Mutations in an antibody Fv against a bacterial lipocalin-like protein

The target, a bacterial lipocalin-like domain-containing protein: MREIAVDGTWTVTYFFDTDEEETSNFTGYVFTFGSDGTLTAVNGSNTVTGSWAVQDDSSNSSSDDDGNSTDDDDFIITFPVPDTNDFEDLNDDWDIVSVSANKIELTDVSGGNGGTDFLTFEKN

The starting Fv: VH: EVQLVQSGAEVKKPGSSVKVSCKASGYTFTSYFMHWVRQAPGQGLEWIGEIFPGLDLTKYNQKFKDRATLTVDKSTSTAYMELSSLRSEDTAVYYCARALGRRSKGPFGVWGQGTLVTVSS VL: DIQMTQSPSSVSASVGDRVTITCKASQSIFKFLAWYQQKPGKSPKLLIYKANILQSGVPSRFSDSGSGTDFTLTISSLQPEDFATYFCQQHFKGTVTFGGGTKVEIK

Structure prediction before any mutation:
Amino acid sequence: MREIAVDGTWTVTYFFDTDEEETSNFTGYVFTFGSDGTLTAVNGSNTVTGSWAVQDDSSNSSSDDDGNSTDDDDFIITFPVPDTNDFEDLNDDWDIVSVSANKIELTDVSGGNGGTDFLTFEKN
Amino acid sequence: EVQLVQSGAEVKKPGSSVKVSCKASGYTFTSYFMHWVRQAPGQGLEWIGEIFPGLDLTKYNQKFKDRATLTVDKSTSTAYMELSSLRSEDTAVYYCARALGRRSKGPFGVWGQGTLVTVSS
Amino acid sequence: DIQMTQSPSSVSASVGDRVTITCKASQSIFKFLAWYQQKPGKSPKLLIYKANILQSGVPSRFSDSGSGTDFTLTISSLQPEDFATYFCQQHFKGTVTFGGGTKVEIK
Repeated sequence: MREIAVDGTWTVTYFFDTDEEETSNFTGYVFTFGSDGTLTAVNGSNTVTGSWAVQDDSSNSSSDDDGNSTDDDDFIITFPVPDTNDFEDLNDDWDIVSVSANKIELTDVSGGNGGTDFLTFEKN
Repeated sequence: EVQLVQSGAEVKKPGSSVKVSCKASGYTFTSYFMHWVRQAPGQGLEWIGEIFPGLDLTKYNQKFKDRATLTVDKSTSTAYMELSSLRSEDTAVYYCARALGRRSKGPFGVWGQGTLVTVSS
Repeated sequence: DIQMTQSPSSVSASVGDRVTITCKASQSIFKFLAWYQQKPGKSPKLLIYKANILQSGVPSRFSDSGSGTDFTLTISSLQPEDFATYFCQQHFKGTVTFGGGTKVEIK
């Protein structure tokens, strides 16, 4: 996971936040996942810098975690921005849906009665 | 001008239920998570749960899962917290609190004034 | 659940003193931490979140530091209006836990 993310630059190609697609908020931003844990988004002269990490969230949750999914790891994004900044919406402990050399797909399931956020990065 | 105005103090007997209201104004009610928190006399803060009014999406602290019910009335922009099977240790001030950011679960940027619920025999 | 251990439970200080309050999480919460002020008989008020973002209207004498498990709230020069109880809060992993609180008393 980390080795793929740190290689090259990325674009948000899909963002669904609770009940609304907000992908267009990130138009023109190029994301770099630094090996030092920095996350930098640049659009022209605009730069937003935060941090990212991959954390092993494995627990011996014996209950019903019997799917073939082994993506227990969290993908954590933290931008130190006010709540009115669009980058605040990316702050989360994302679940990893899939990872390939050119695509990172993340999800966050909200509440006990449904609701799912989605975030996709695609390599430039 | 964002405000959360809660219903008045209540006195209840053990084994009964209470339903506290929280009327929201000054913002788009359906776009922000609403949280419920309680504070027993002289004690700290304890999270009960959250609701996203736009989807009626709820999540509860495991401690309250079997007794608490969070609901909303979108037509009046009002959130409700119902707690059943009351005990004396449920005596507390109950707060509603709105998440700071739109569609964000925290932190809590706006708080209601609190509702004292007293449970006594 | 993520446990939040807050210390000290109380502190007595004079106007102008530097006051430091600590909060320790039982596991890494990265920067998903907030601080609240509560005056007697009032609702909590958000002060700082994401380790150093001041809420609008909060004086600059309030600052926060830390990430991971160890966090510190600092009041650089205590004022009479800062007499209150302070709480930390984590909002990581879809749950919410508060610290036990720190009562700041003005001598």

The site was rich in acidic residues and built from strands and loops. The heavy chain lay against target loops D17–E20 and S110–G115, while the light chain covered target I76, T78, P80 and V81 and reached E88 and N91–D93. All structures and binding effects here were inferred by computation rather than observed. Numbering is sequential along each chain, and each candidate was made from and compared with the best design so far, called the reference.

The interface after light-chain F32W was predicted to be less stable. The phenylalanine, in CDR-L1, had rested against target I76, N91 and D92, and the mutant could not be placed reliably. The larger indole may not have fitted there.

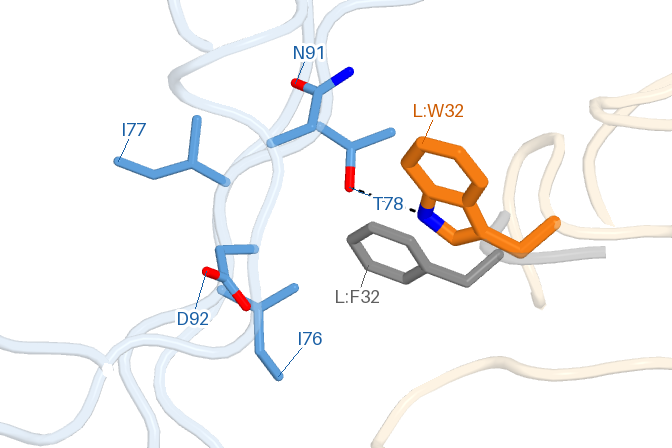
Light-chain F32W, with the old side chain in gray, the new one in orange and target I76, I77, T78, N91 and D92 in blue. In every panel, a dashed line is a polar contact in that particular model; the text counts only contacts that most of the models share.

Computationally, the candidate carrying light-chain F32I bound unfavorably compared with the reference. It too lacked a dependable pose. Isoleucine is hydrophobic but branched, and perhaps could not replace a flat ring against target I76, N91 and D92.

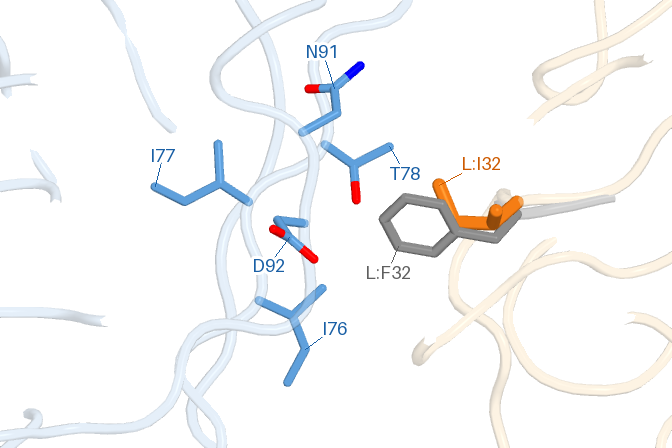
Light-chain F32I, laid onto the reference pose beside target I76, N91 and D92.

Light-chain I53R was predicted to leave the Fv a poorer binder. This CDR-L2 isoleucine had lain on target P80 and V81, a nonpolar patch with little to offer a charged group. That mismatch was only a possible cause, since the mutant's placement was uncertain.

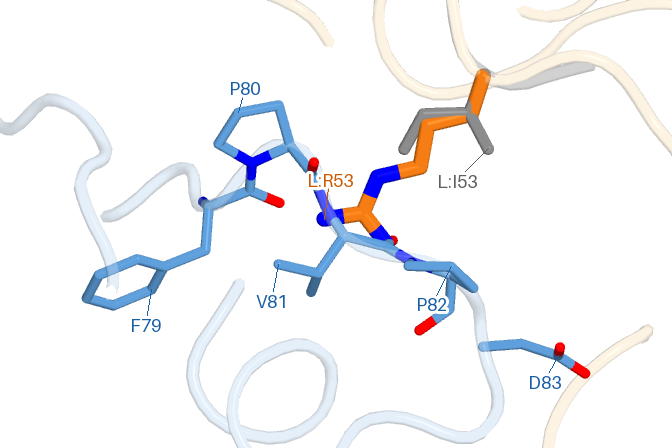
Light-chain I53R, superposed on the reference pose near target P80, V81 and P82.

After heavy-chain G101H, the modelled interface was less stable. The glycine, in CDR-H3, had only grazed target D83, and no trustworthy pose emerged to show what histidine did in its place.

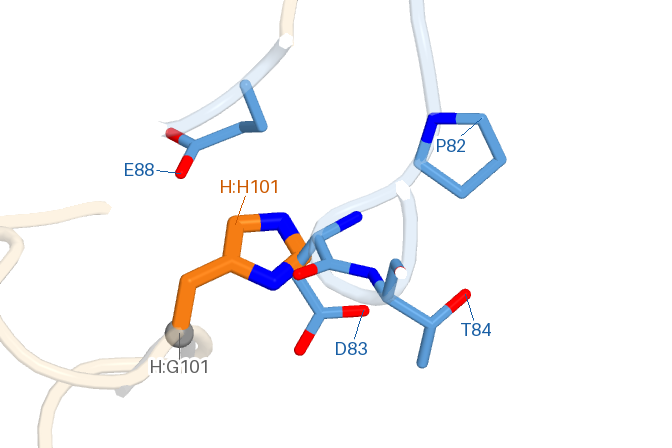
Heavy-chain G101H, laid onto the reference pose near target P82, D83, T84 and E88.

With heavy-chain G101Y, computed binding compared unfavorably with the reference. Again the complex was poorly defined. Both rings may have lacked room near target D83, or the loop may have needed glycine's backbone freedom. The starting design remained the reference.

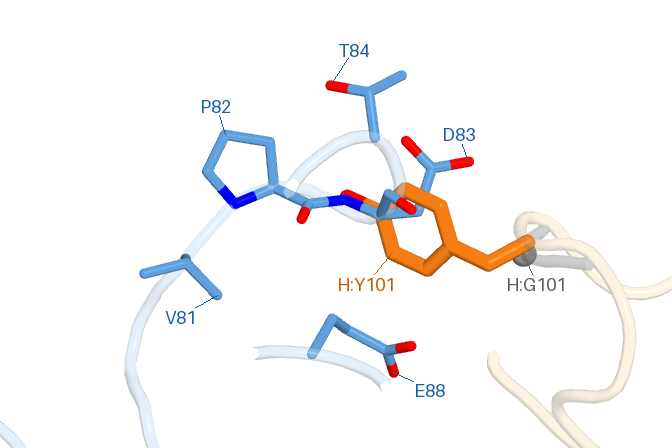
Heavy-chain G101Y, superposed on the reference pose near target V81–T84 and E88.

Heavy-chain L55N was predicted to leave binding about unchanged. The CDR-H2 leucine had packed against target T18 and D19, which asparagine only brushed. Heavy-chain F33 now met target T18, and the heavy-chain G101 backbone hydrogen-bonded to target D83, possibly in compensation. The mutation was not kept.

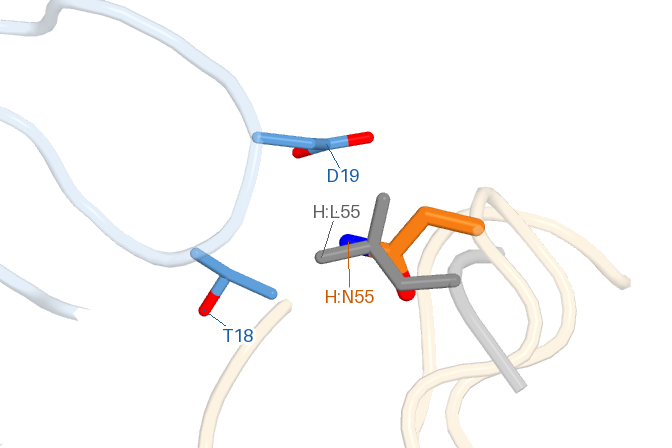
Heavy-chain L55N beside target T18 and D19.

The interface after heavy-chain F52Y was predicted to be more stable. Tyrosine preserved this CDR-H2 ring's packing on target T18 and D19 and added a hydrogen bond to D19. A hydroxyl is a good partner for an aspartate, and gaining one without giving up the ring probably explained the result. This candidate became the reference.

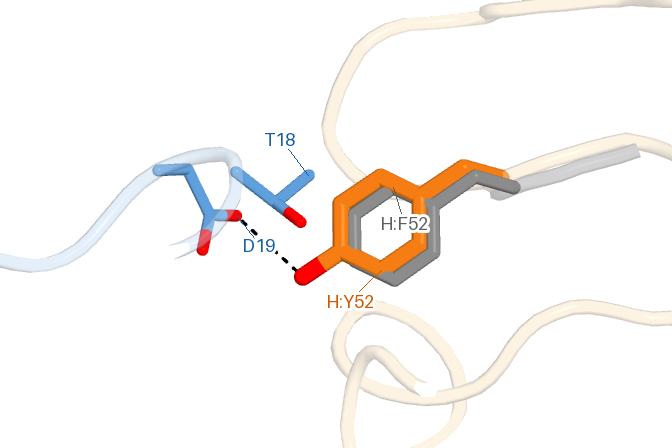
Heavy-chain F52Y beside target T18 and D19.

Computationally, the candidate carrying light-chain K31Y bound comparably to the reference. Lysine and tyrosine both leaned on target T78 from CDR-L1, suggesting that an aliphatic stem or a ring could supply this contact and that the charge mattered little. Lysine stayed.

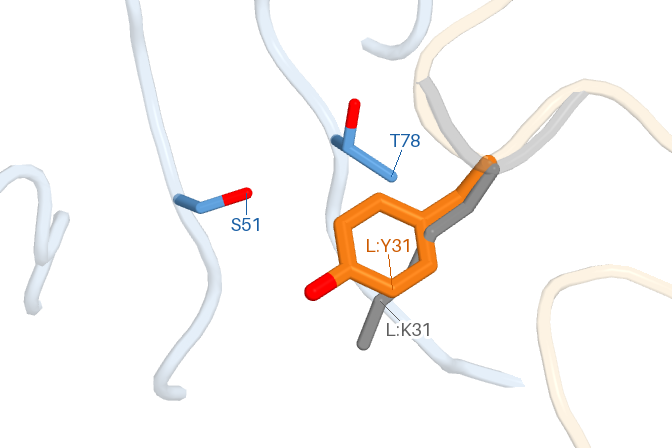
Light-chain K31Y with target S51 and T78.

Heavy-chain G106R and light-chain Y49D together were predicted to make the Fv a better binder. The CDR-H3 glycine had made no persistent contact, whereas arginine lay against target E88 and N91, hydrogen-bonded to their backbones and formed a salt bridge with E88. In the light-chain framework, Y49 had hydrogen-bonded to the backbone of target D83, and aspartate made no lasting contact.

The pose also shifted. Heavy-chain R103 gave up its packing on target T18 and E20 and its salt bridge to D19, gaining a salt bridge to D17 and a hydrogen bond to the D89 backbone. Heavy-chain T58 added a main-chain hydrogen bond with target N113. Neither mutation was tried alone, so the gain belonged to the pair, and both entered the reference.

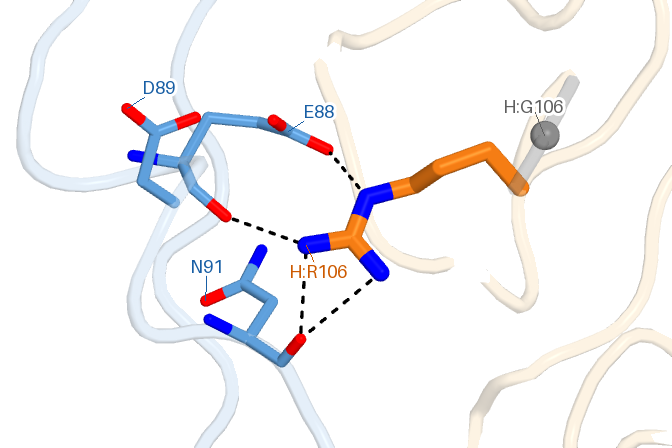
Heavy-chain G106R with target E88, D89 and N91.

After heavy-chain K105R, the modelled interface was less stable. In the reference, this CDR-H3 lysine now formed salt bridges with target D92, D93 and D108. Arginine lost them and rested on target S110, while heavy-chain R103 traded bonds to target D17 and D89 for salt bridges to D19 and E20. The compact ammonium group apparently suited the aspartate cluster better than a broad guanidinium of equal charge.

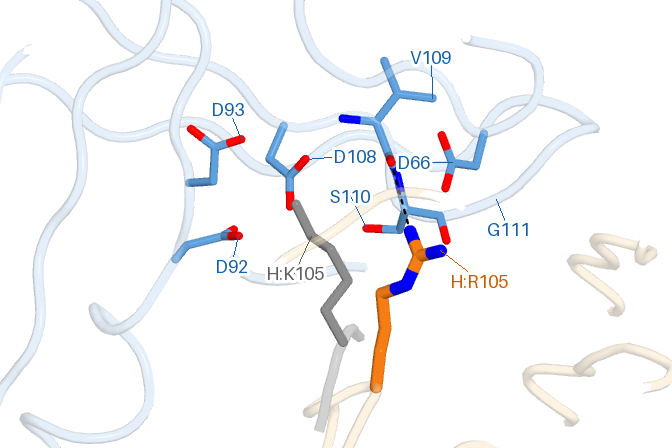
Heavy-chain K105R near target D92, D93, D108 and S110.

Computationally, the Fv carrying heavy-chain R106N bound less favorably than the reference. Asparagine managed a hydrogen bond to target E88 but lost the salt bridge and the hold on N91, presumably for want of charge and reach. New salt bridges from heavy-chain R102 to target D17 and D19 did not make up the difference.

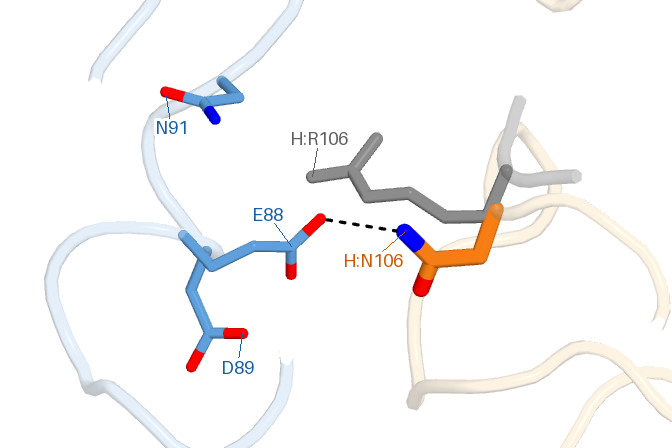
Heavy-chain R106N with target E88, D89 and N91.

Heavy-chain R106H was predicted to leave the Fv a far poorer binder. Histidine touched and hydrogen-bonded to target E88, but likewise lost the salt bridge and N91. Light-chain D49 also came close to the like-charged target E88, although light-chain K50 paired with that glutamate. Both replacements argued for a long cation here, though the contacts did not clearly explain the size of this loss. Arginine stayed.

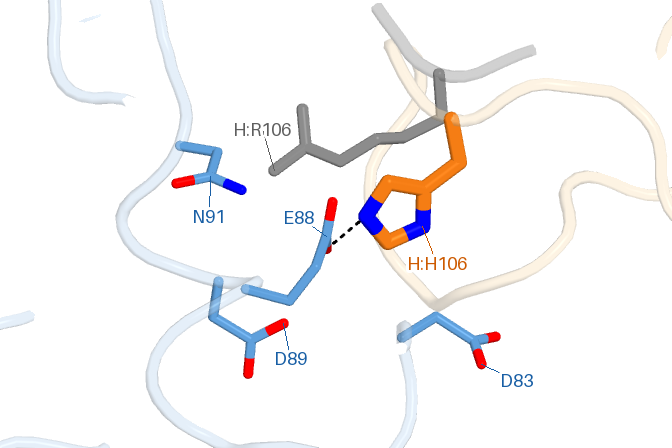
Heavy-chain R106H with target D83, E88, D89 and N91.

The interface after light-chain F32M was computed to be less stable. Methionine only skimmed target I76, T78 and D92, where phenylalanine had packed against I76 and D92. Gains elsewhere, including salt bridges from heavy-chain R98 and R102 to target D83 and D86 respectively, did not rescue it. Taken with tryptophan and isoleucine, this suggested a need for phenylalanine's particular size and shape.

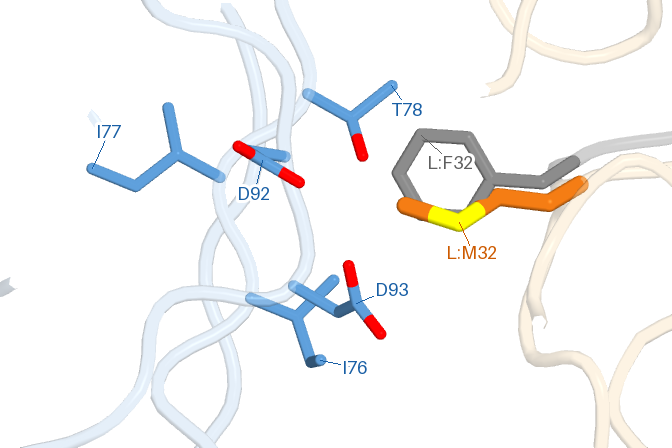
Light-chain F32M against target I76, T78 and D92.

With light-chain F92W, predicted binding compared unfavorably with the reference. The CDR-L3 phenylalanine had contacted target I76 and D93. Tryptophan kept only D93, and light-chain F30 came away from target A53. The indole may have been too bulky to settle there.

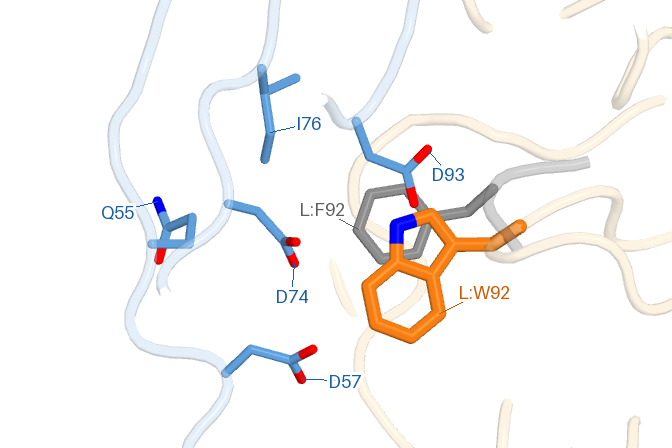
Light-chain F92W near target Q55, D74, I76 and D93.

Light-chain I53F was predicted to leave binding much as it was. The packing on target P80 and V81 disappeared, but light-chain N52 gained a main-chain hydrogen bond with V81 that may have offset it. The position seemed to tolerate another nonpolar residue more readily than it had arginine in the starting design. Isoleucine was retained.

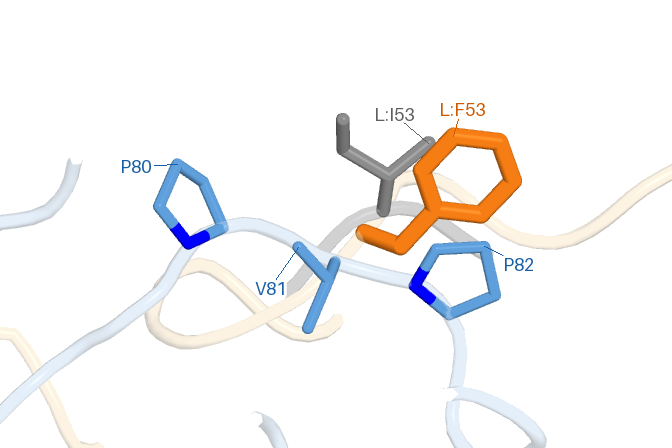
Light-chain I53F near target P80, V81 and P82.

After light-chain F92I, the modelled interface was more stable. Isoleucine left target I76 and lay against D92 and D93. Light-chain K50 gained a salt bridge to target E88 and packing on N91, although light-chain D49 also approached that glutamate. As with tryptophan, light-chain F30 lost target A53, so neither that loss nor the loss of I76 distinguished the outcomes. A smaller side chain may have let the light chain sit better along target N91–D93. This candidate became the reference.

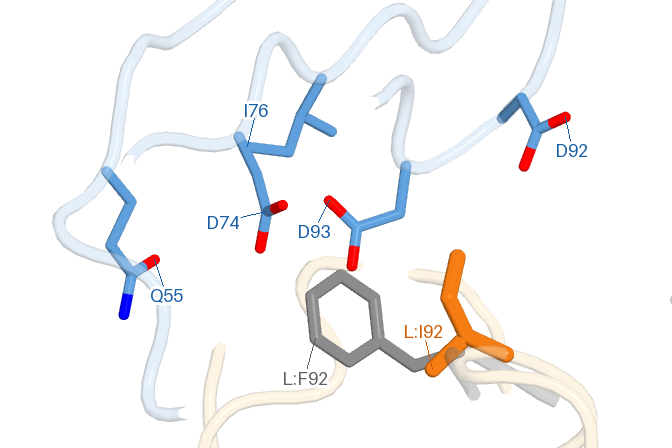
Light-chain F92I near target I76, D92 and D93.

Computationally, the candidate carrying light-chain F30I bound unfavorably compared with the reference. The CDR-L1 ring had spanned target Q55, I76 and D93, while isoleucine reached only I76. Across the interface, heavy-chain T58 lost hydrogen bonds to target N113, and heavy-chain K59 lost its contact with target G112. The broad ring may therefore have helped seat the whole Fv, and it was kept.

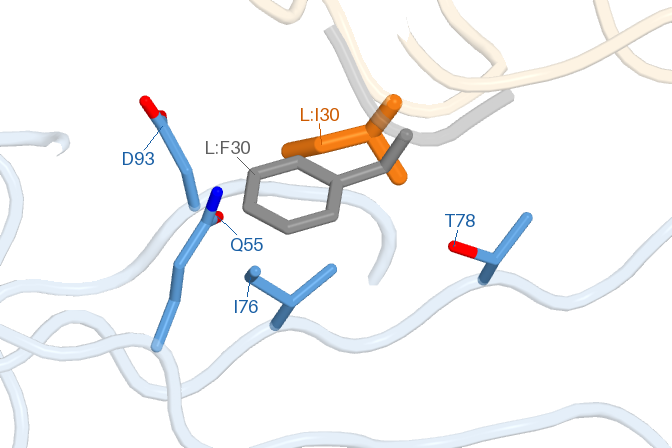
Light-chain F30I with target Q55, I76, T78 and D93.

The best design carried heavy-chain F52Y and G106R with light-chain Y49D and F92I. It was predicted to bind far better than the start, and its interface was modelled with confidence.

Its sequence: VH: EVQLVQSGAEVKKPGSSVKVSCKASGYTFTSYFMHWVRQAPGQGLEWIGEIYPGLDLTKYNQKFKDRATLTVDKSTSTAYMELSSLRSEDTAVYYCARALGRRSKRPFGVWGQGTLVTVSS VL: DIQMTQSPSSVSASVGDRVTITCKASQSIFKFLAWYQQKPGKSPKLLIDKANILQSGVPSRFSDSGSGTDFTLTISSLQPEDFATYFCQQHIKGTVTFGGGTKVEIK

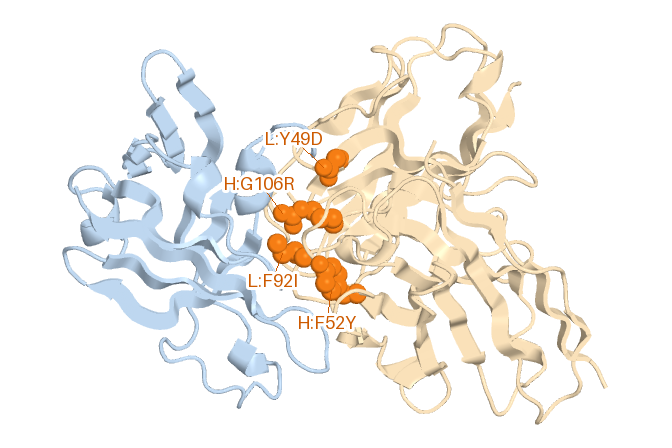
The final complex, with the target in pale blue, the Fv in pale orange and the side chains that differ from the start as orange spheres.

Overall, the predictions favored a basic CDR-H3 with each charge fitted to its own part of this acidic surface. Heavy-chain R106 held target E88 and the N91 backbone, heavy-chain K105 paired with target D92 and D108, and heavy-chain R103, which was never varied, bridged to target D17, D92, D108 and D117. In CDR-H2 they favored tyrosine at heavy-chain 52, providing both packing and a hydrogen bond at target D19, while heavy-chain D56–K59, also unvaried, followed the target's glycine-rich loop around N113.

On the light chain, the predictions favored closely fitted hydrophobic side chains: phenylalanine at 30 and 32 over target I76, and isoleucine at 92 against target D92 and D93. Heavy-chain 55 and light-chain 31 and 53 each accepted a replacement with little predicted effect. The choices to avoid were tryptophan at light-chain 32 or 92, loss of the ring at light-chain 30 or 32, arginine at light-chain 53, bulky rings at heavy-chain 101, arginine at heavy-chain 105, and shorter, largely neutral side chains at heavy-chain 106.